# Tuning a nanobody against a MarR family regulator

The starting design is a 117-residue nanobody modelled against a MarR family DNA-binding transcriptional regulator from *Corynebacterium spheniscorum*.

Target sequence: MWCIVSENKDLPIVSSELRSVLRQGSYVMRLLDHGDSLLTTRNLATLNTLANRPLSVSWIARINGFTQAAASQLVNRLEADGLVMRRTDPQDRRGVLVEVTPKGHESRLIEAQRRNSALKEYLQDLNDEELHKLREALPLLNRVFSACIAEWTPPEMVPPAAPDNY

Starting nanobody: QVQLQESGGGLVQAGGSLRLSCAASGSIFNMFILGWYRQAPGKQRELVAVINRRSTKYADSVKGRFTISRDNAKNTVYLQMDSLRPEDTAVYYCNAFLVTDNFEDYWGQGTQVTVSS

The predicted pose of the binder on its target:
Amino acid sequence: MWCIVSENKDLPIVSSELRSVLRQGSYVMRLLDHGDSLLTTRNLATLNTLANRPLSVSWIARINGFTQAAASQLVNRLEADGLVMRRTDPQDRRGVLVEVTPKGHESRLIEAQRRNSALKEYLQDLNDEELHKLREALPLLNRVFSACIAEWTPPEMVPPAAPDNY
Amino acid sequence: QVQLQESGGGLVQAGGSLRLSCAASGSIFNMFILGWYRQAPGKQRELVAVINRRSTKYADSVKGRFTISRDNAKNTVYLQMDSLRPEDTAVYYCNAFLVTDNFEDYWGQGTQVTVSS
């Protein structure tokens, strides 16, 4: 007879269920791209990446796991919609940085609110005790995810520091 | 929220050594990618070294002379600076980088390092 020694019996169950929940969450976000959304999940993620600092197309591609071509095309579409703008890198006159416009900031916050409201509709089916338990669990998940991201993100993928006054 | 406090700066002769420390409070240390940046007068803040849990990256100008390390039990990151040169003179900043929906930086107040000839 063999048994699991030195391991919490809940760990395999929680790991499996968490992976399943994450897959469902990704699907939900894609479904929201087809609703009344003005920004796709990729567009929203890109605007959020730029919220605190301007970045080159290369960094946008690197951070988001896009090819250079895909990132350039996405930036072109965002620029055409007035959500970002390109400008010369003040530290490298041959370099180009992408910056979120005031319209872009407004659009990302409106889309975030719309998605939060869509989720809220279904969260309202939870009773107070269930919602409280979920609220208590979220910081634990943030801790687990942040530790994983910190371990697996190569140091060369950390973007340049945000400039003052951005 | 995390608060970062640098220490260990000062005046040192060229060829000397200093060890900078940065203590973090308010959060679990392993959630962050940690780094040191520096800013000389009239220049932009530049990366010196970055460490995650398994690997490091250094600016070319400091490779072989500076070593970044971390002590997770003490929530502290270190920068050992050897073979210091006058061009290393700058304010050195500790940085903690958190990946969320958008990237967040936390910065210390900085510590002055001055390398004399």

Numbering is sequential along each chain and follows no antibody scheme. The nanobody's CDR1 loop rests on the target helix spanning Arg143 to Trp152, and CDR2 meets the point where that helix becomes a proline-rich tail. CDR3 touches both the tail and a second patch around target Arg53, while framework residues flank target Ala161. Both chains have an Asn52 and an Arg53.

All structures and outcomes here are computed rather than measured, with a prediction model's assessment of the interface deciding each comparison. Every variant carries substitutions in the nanobody and is compared with its parent, the best design so far.

## 1. What do Phe97→Leu and Asn102→Thr do?

Together they are predicted to boost binding, and the variant becomes the parent. In CDR3, Thr102 settles against target Asn48, which asparagine only grazed, and binder Phe103 gains a backbone hydrogen bond to target Arg53. The smaller Leu97 loosens contact with target Val158 and Pro159. The gains may outweigh that loss, though neither substitution is tested alone.

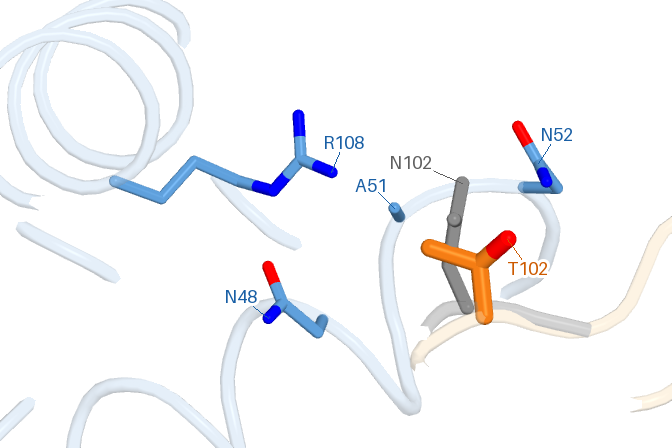
Asn102→Thr, with the old side chain gray, the new one orange, and target Asn48, Ala51 and Asn52 blue. Here and below, any dashes link polar atoms that lie close in one sampled model; the text goes by what most predictions agree on, which may be fewer bonds.

## 2. How do Asn30→Tyr and Asn52→Asp fare?

Predicted binding is far weaker, and the model cannot place the variant reliably. In the parent, CDR1's Asn30 is peripheral, but CDR2's Asn52 hydrogen-bonds to the backbone of target Glu151 and Thr153. Aspartate lacks asparagine's hydrogen-bond donor and would bring negative charge near that glutamate, although the bulky tyrosine could also be responsible.

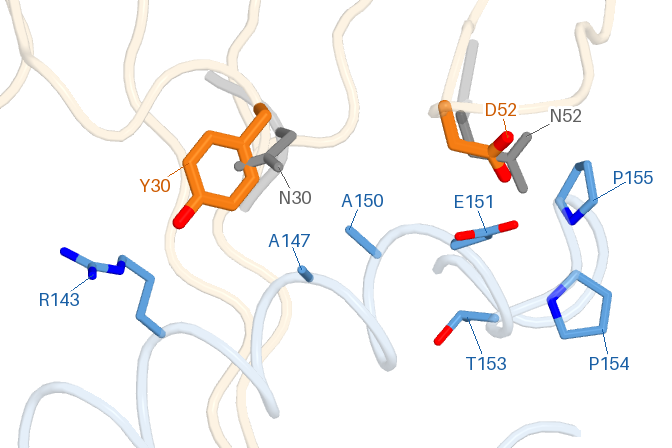
Asn52→Asp and Asn30→Tyr beside target Ala147, Ala150, Glu151 and Thr153.

## 3. What about Met31→Glu, Ser55→Gly and Phe103→Leu?

This variant is superior by the score, so all three substitutions carry forward. Glu31 keeps methionine's contacts with target Arg143 and Ser146; its charge may suit the arginine, though no salt bridge appears. Gly55 largely withdraws from target Pro155. Leu103 trades packing against target Thr49 and Ile63 for target Arg53, retaining its backbone hydrogen bonds. Binder Arg54, Leu97 and Asp105 also gain packing, suggesting a better overall fit.

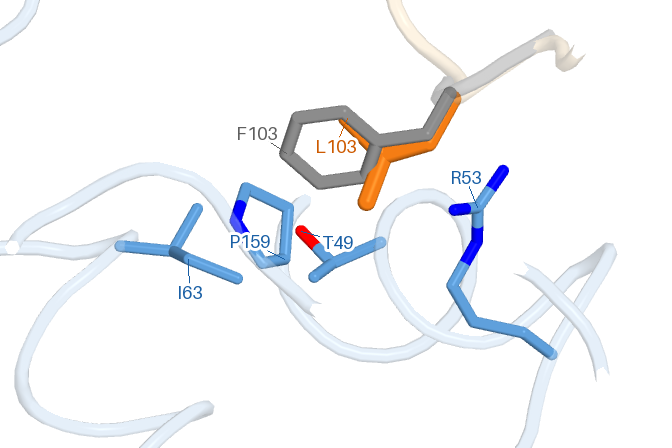
Phe103→Leu among target Thr49, Arg53, Ile63 and Pro159.

## 4. What follows from Arg54→Asn, Leu97→Ile and Leu103→Ser?

They are predicted to diminish binding sharply, and no dependable binding pose emerges. The parent's Arg54 hydrogen-bonds to the backbone of target Trp152, while both leucines lie against target Pro159. Shortening two side chains and moving the branch point of a third plausibly disturbs several supports at once.

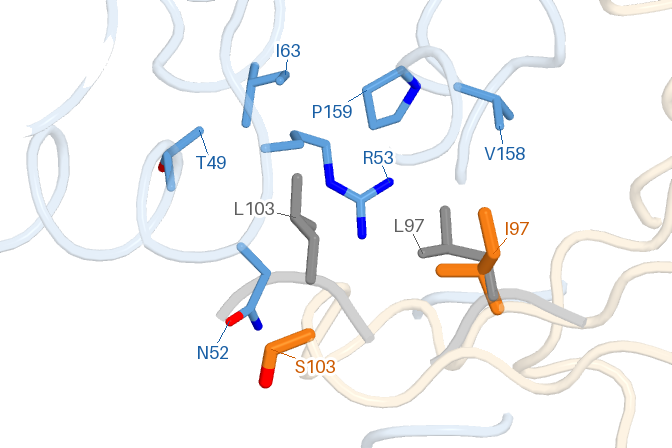
Leu103→Ser and Leu97→Ile laid onto the parent's pose, near target Asn52, Arg53, Val158 and Pro159.

## 5. Does Ile33→Val make a difference?

Yes, predicted binding is weaker. In CDR1, Ile33 spans target Ala150, Thr153 and Val158, where helix meets tail. Valine, one carbon smaller, no longer reaches the threonine, which suggests that this spot needs isoleucine's extra length.

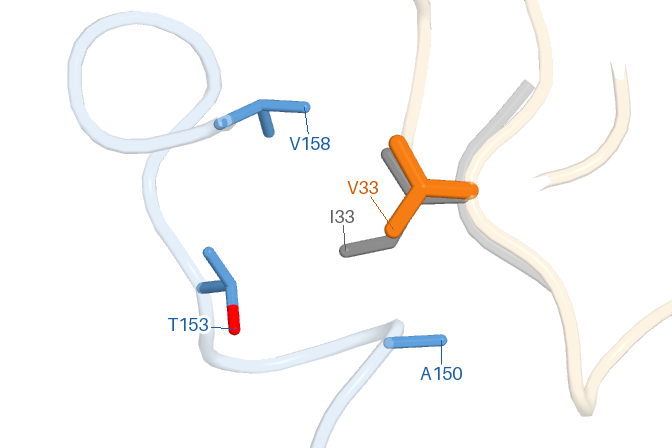
Ile33→Val against target Ala150, Thr153 and Val158.

## 6. How does Lys57→Tyr compare?

It is about level by the score, and the parent stays. The CDR2 tyrosine keeps lysine's contact with target Pro155 and adds one with Glu156, but an extra contact need not improve the prediction.

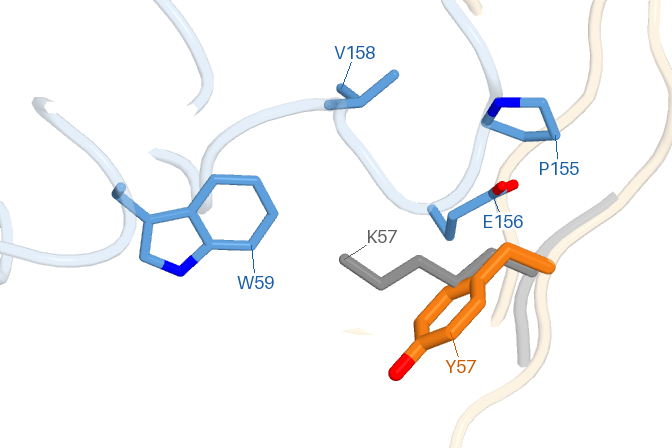
Lys57→Tyr near target Trp59, Pro155, Glu156 and Val158.

## 7. What happens with Asn52→Ser and Leu103→Phe?

The pair is inferior by the score. Binder Ser52 keeps the hydrogen bond to target Thr153's backbone, but loses the parent's bond to Ala150 and its packing against Pro155. Phe103 returns to target Thr49 and Ile63, giving up packing against target Arg53. Serine may be too short to bridge both backbone sites, though either substitution could contribute.

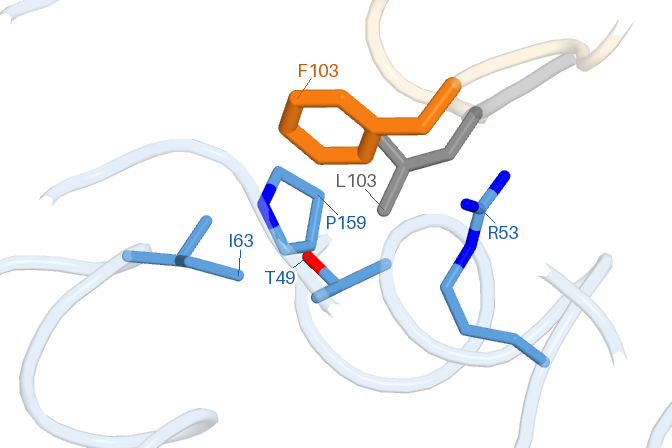
Leu103→Phe among target Thr49, Arg53, Ile63 and Pro159.

## 8. What does Glu31→Gln change?

Predicted binding is essentially unchanged, so glutamate stays. Glutamine has a similar shape and sits against the same target residues, Arg143 and Ser146. Negative charge therefore seems unnecessary here, despite the nearby arginine.

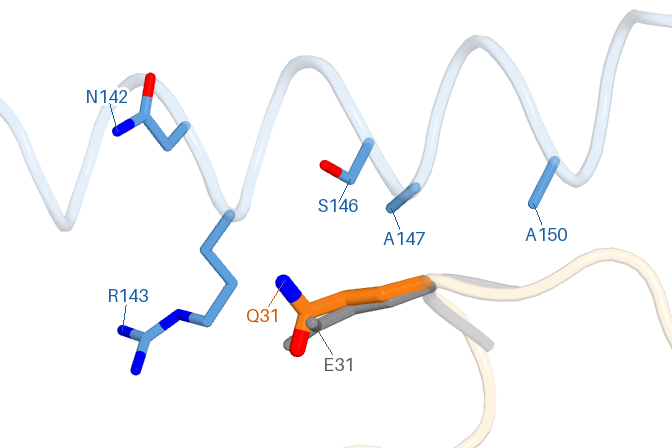
Glu31→Gln beside target Arg143, Ser146 and Ala147.

## 9. Where does Gly55→Asn lead?

It leads to much weaker predicted binding. Asn55 presses against target Pro155, which glycine only brushed. Binder Arg54 gains a salt bridge to target Glu151, while framework Tyr37 loses its hydrogen bond to the backbone of target Ala161. Since earlier parents accommodate serine here, the larger asparagine may shift how the tail sits.

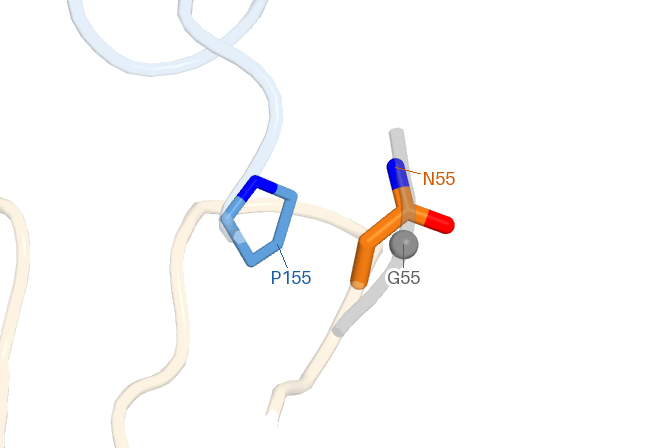
Gly55→Asn next to target Pro155.

## 10. How do Lys57→Ser and Asp105→Glu perform?

They are predicted to diminish binding. Ser57 still touches target Pro155. In CDR3, Glu105 preserves the salt bridge to target Arg53 but loses aspartate's contact with Ala161 and its hydrogen bond to the Ala162 backbone. Binder Tyr37, Arg45 and Leu97 also lose tail interactions. The longer acid may fit poorly, though it is not tested alone.

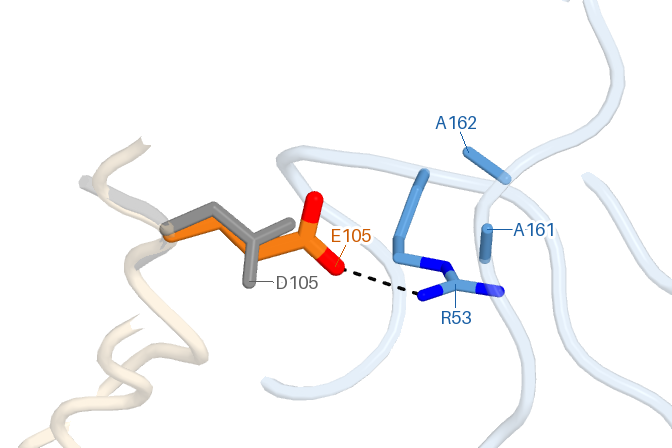
Asp105→Glu with target Arg53, Ala161 and Ala162.

## 11. What comes of Arg54→Leu and Leu98→Asn?

The variant is far inferior by the score, and its placement is uncertain. Leucine's side chain cannot reproduce arginine's hydrogen bonding, which may cost the link to target Trp152. The parent's Leu98 only skims target Ser146, but a polar replacement could alter CDR3's shape.

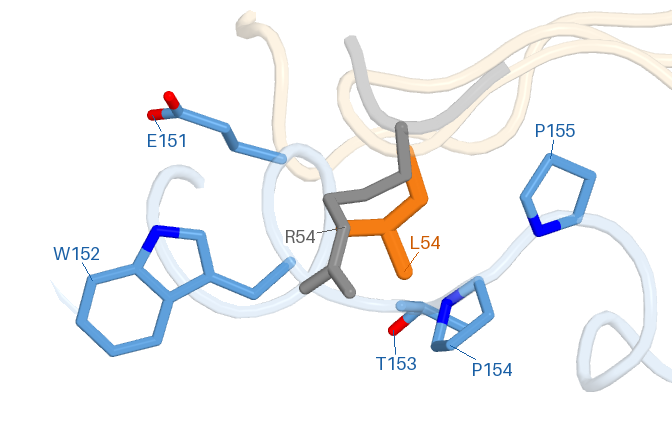
Arg54→Leu laid onto the parent's pose, beside target Glu151, Trp152 and Pro154.

## 12. Does Phe32→Met make a difference?

Yes, predicted binding is stronger, and this variant becomes the parent. Both side chains make only glancing contact with target Ala150, so the contacts do not explain this CDR1 result.

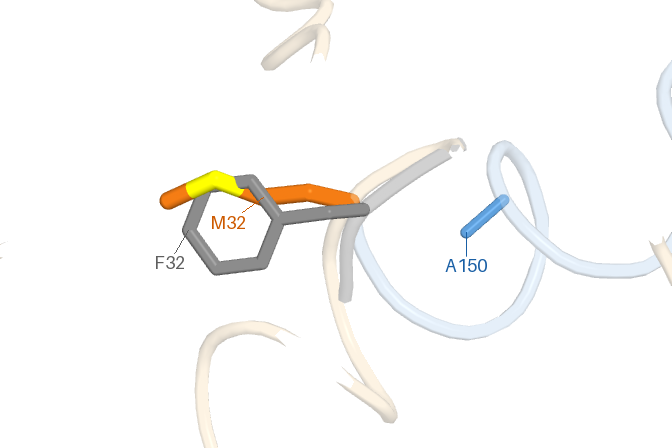
Phe32→Met near target Ala150.

## 13. What do Leu97→Phe, Leu103→Glu and Asp105→Trp do?

They are predicted to diminish binding greatly. Phe97 adds contact with target Val158, Glu103 takes over the salt bridge to target Arg53, and Trp105 lies along target Pro159 to Ala161. However, position 103 loses its backbone hydrogen bonds, and position 105 and binder Tyr37 lose theirs to the tail. The added aromatic packing apparently cannot compensate, even with a new backbone bond from binder Asp101 to target Asn52.

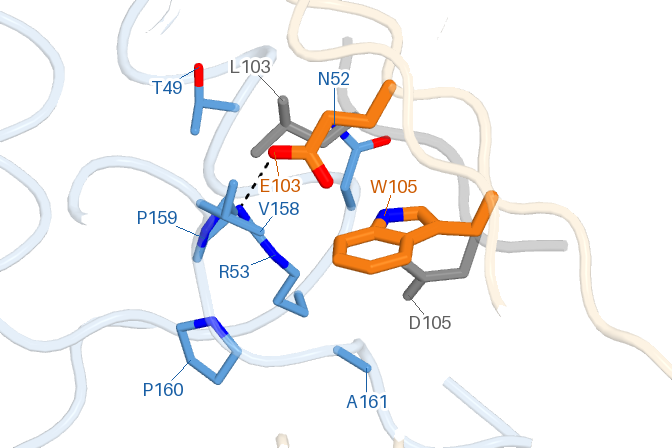
Leu103→Glu and Asp105→Trp with target Asn52, Arg53, Pro159, Pro160 and Ala161.

## 14. What about Arg54→Lys, Leu98→Thr and Asp101→Thr?

Predicted binding is far weaker. Lys54 retains the positive charge and the packing against target Trp152 and Pro154, but loses the hydrogen bond to the target backbone. Thr98 has no stable target contact, Thr101 stays peripheral, and binder Arg45 leaves target Asp164. Arginine's particular geometry may matter, although the CDR3 substitutions could share the blame.

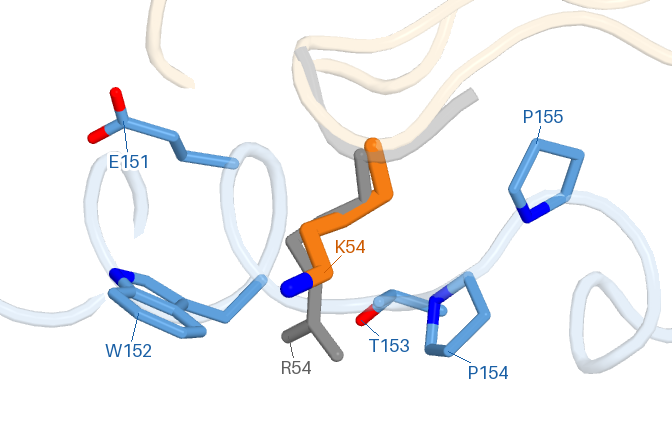
Arg54→Lys beside target Glu151, Trp152 and Pro154.

## 15. How does Asp105→His fare?

It is inferior by the score. Histidine still touches target Ala161, but loses the salt bridge to target Arg53 and the hydrogen bond to the Ala162 backbone. Binder Leu97 and Leu103 also slip off target Pro159. A short acid seems well suited to linking the two target patches.

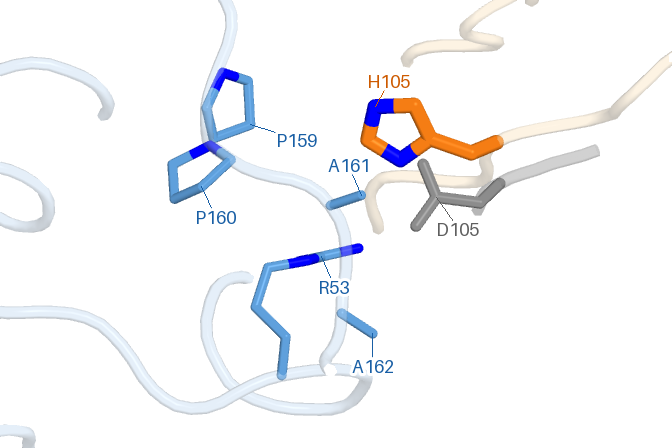
Asp105→His among target Arg53, Pro159, Ala161 and Ala162.

## The resulting design

Variant 12 is the best overall, carrying Met31→Glu, Phe32→Met, Ser55→Gly, Phe97→Leu, Asn102→Thr and Phe103→Leu. Its predicted binding is far stronger than the starting design's, with moderate confidence in the modelled interface.

Final nanobody: QVQLQESGGGLVQAGGSLRLSCAASGSIFNEMILGWYRQAPGKQRELVAVINRRGTKYADSVKGRFTISRDNAKNTVYLQMDSLRPEDTAVYYCNALLVTDTLEDYWGQGTQVTVSS

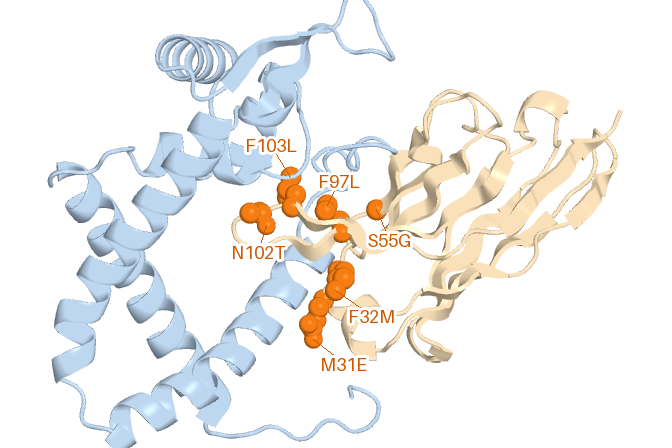
The final complex, with the target pale blue, the binder pale orange, and side chains that differ from the start as orange spheres.

## What this target wants from a binder

The predictions favor hydrogen bonds to the target backbone at the helix end and along the tail, supplied by binder Asn52, Arg54 and Asp105 and framework Tyr37 and Arg45. Single substitutions give the clearest evidence, favoring isoleucine's hydrophobic reach at binder position 33, a tiny residue at 55, and aspartate at 105 to pair with target Arg53. Methionine is preferred to phenylalanine at 32, for unclear reasons.

Support for binder Asn52, Arg54, Thr102 and the leucines at 97 and 103, which meet target Pro159, comes only from combined substitutions. Binder position 31 tolerates glutamine, and 57 tolerates tyrosine. The predictions argue against shrinking 33, crowding 55, trading hydrogen bonds for aromatic bulk, or assuming that side chains of equal charge are interchangeable.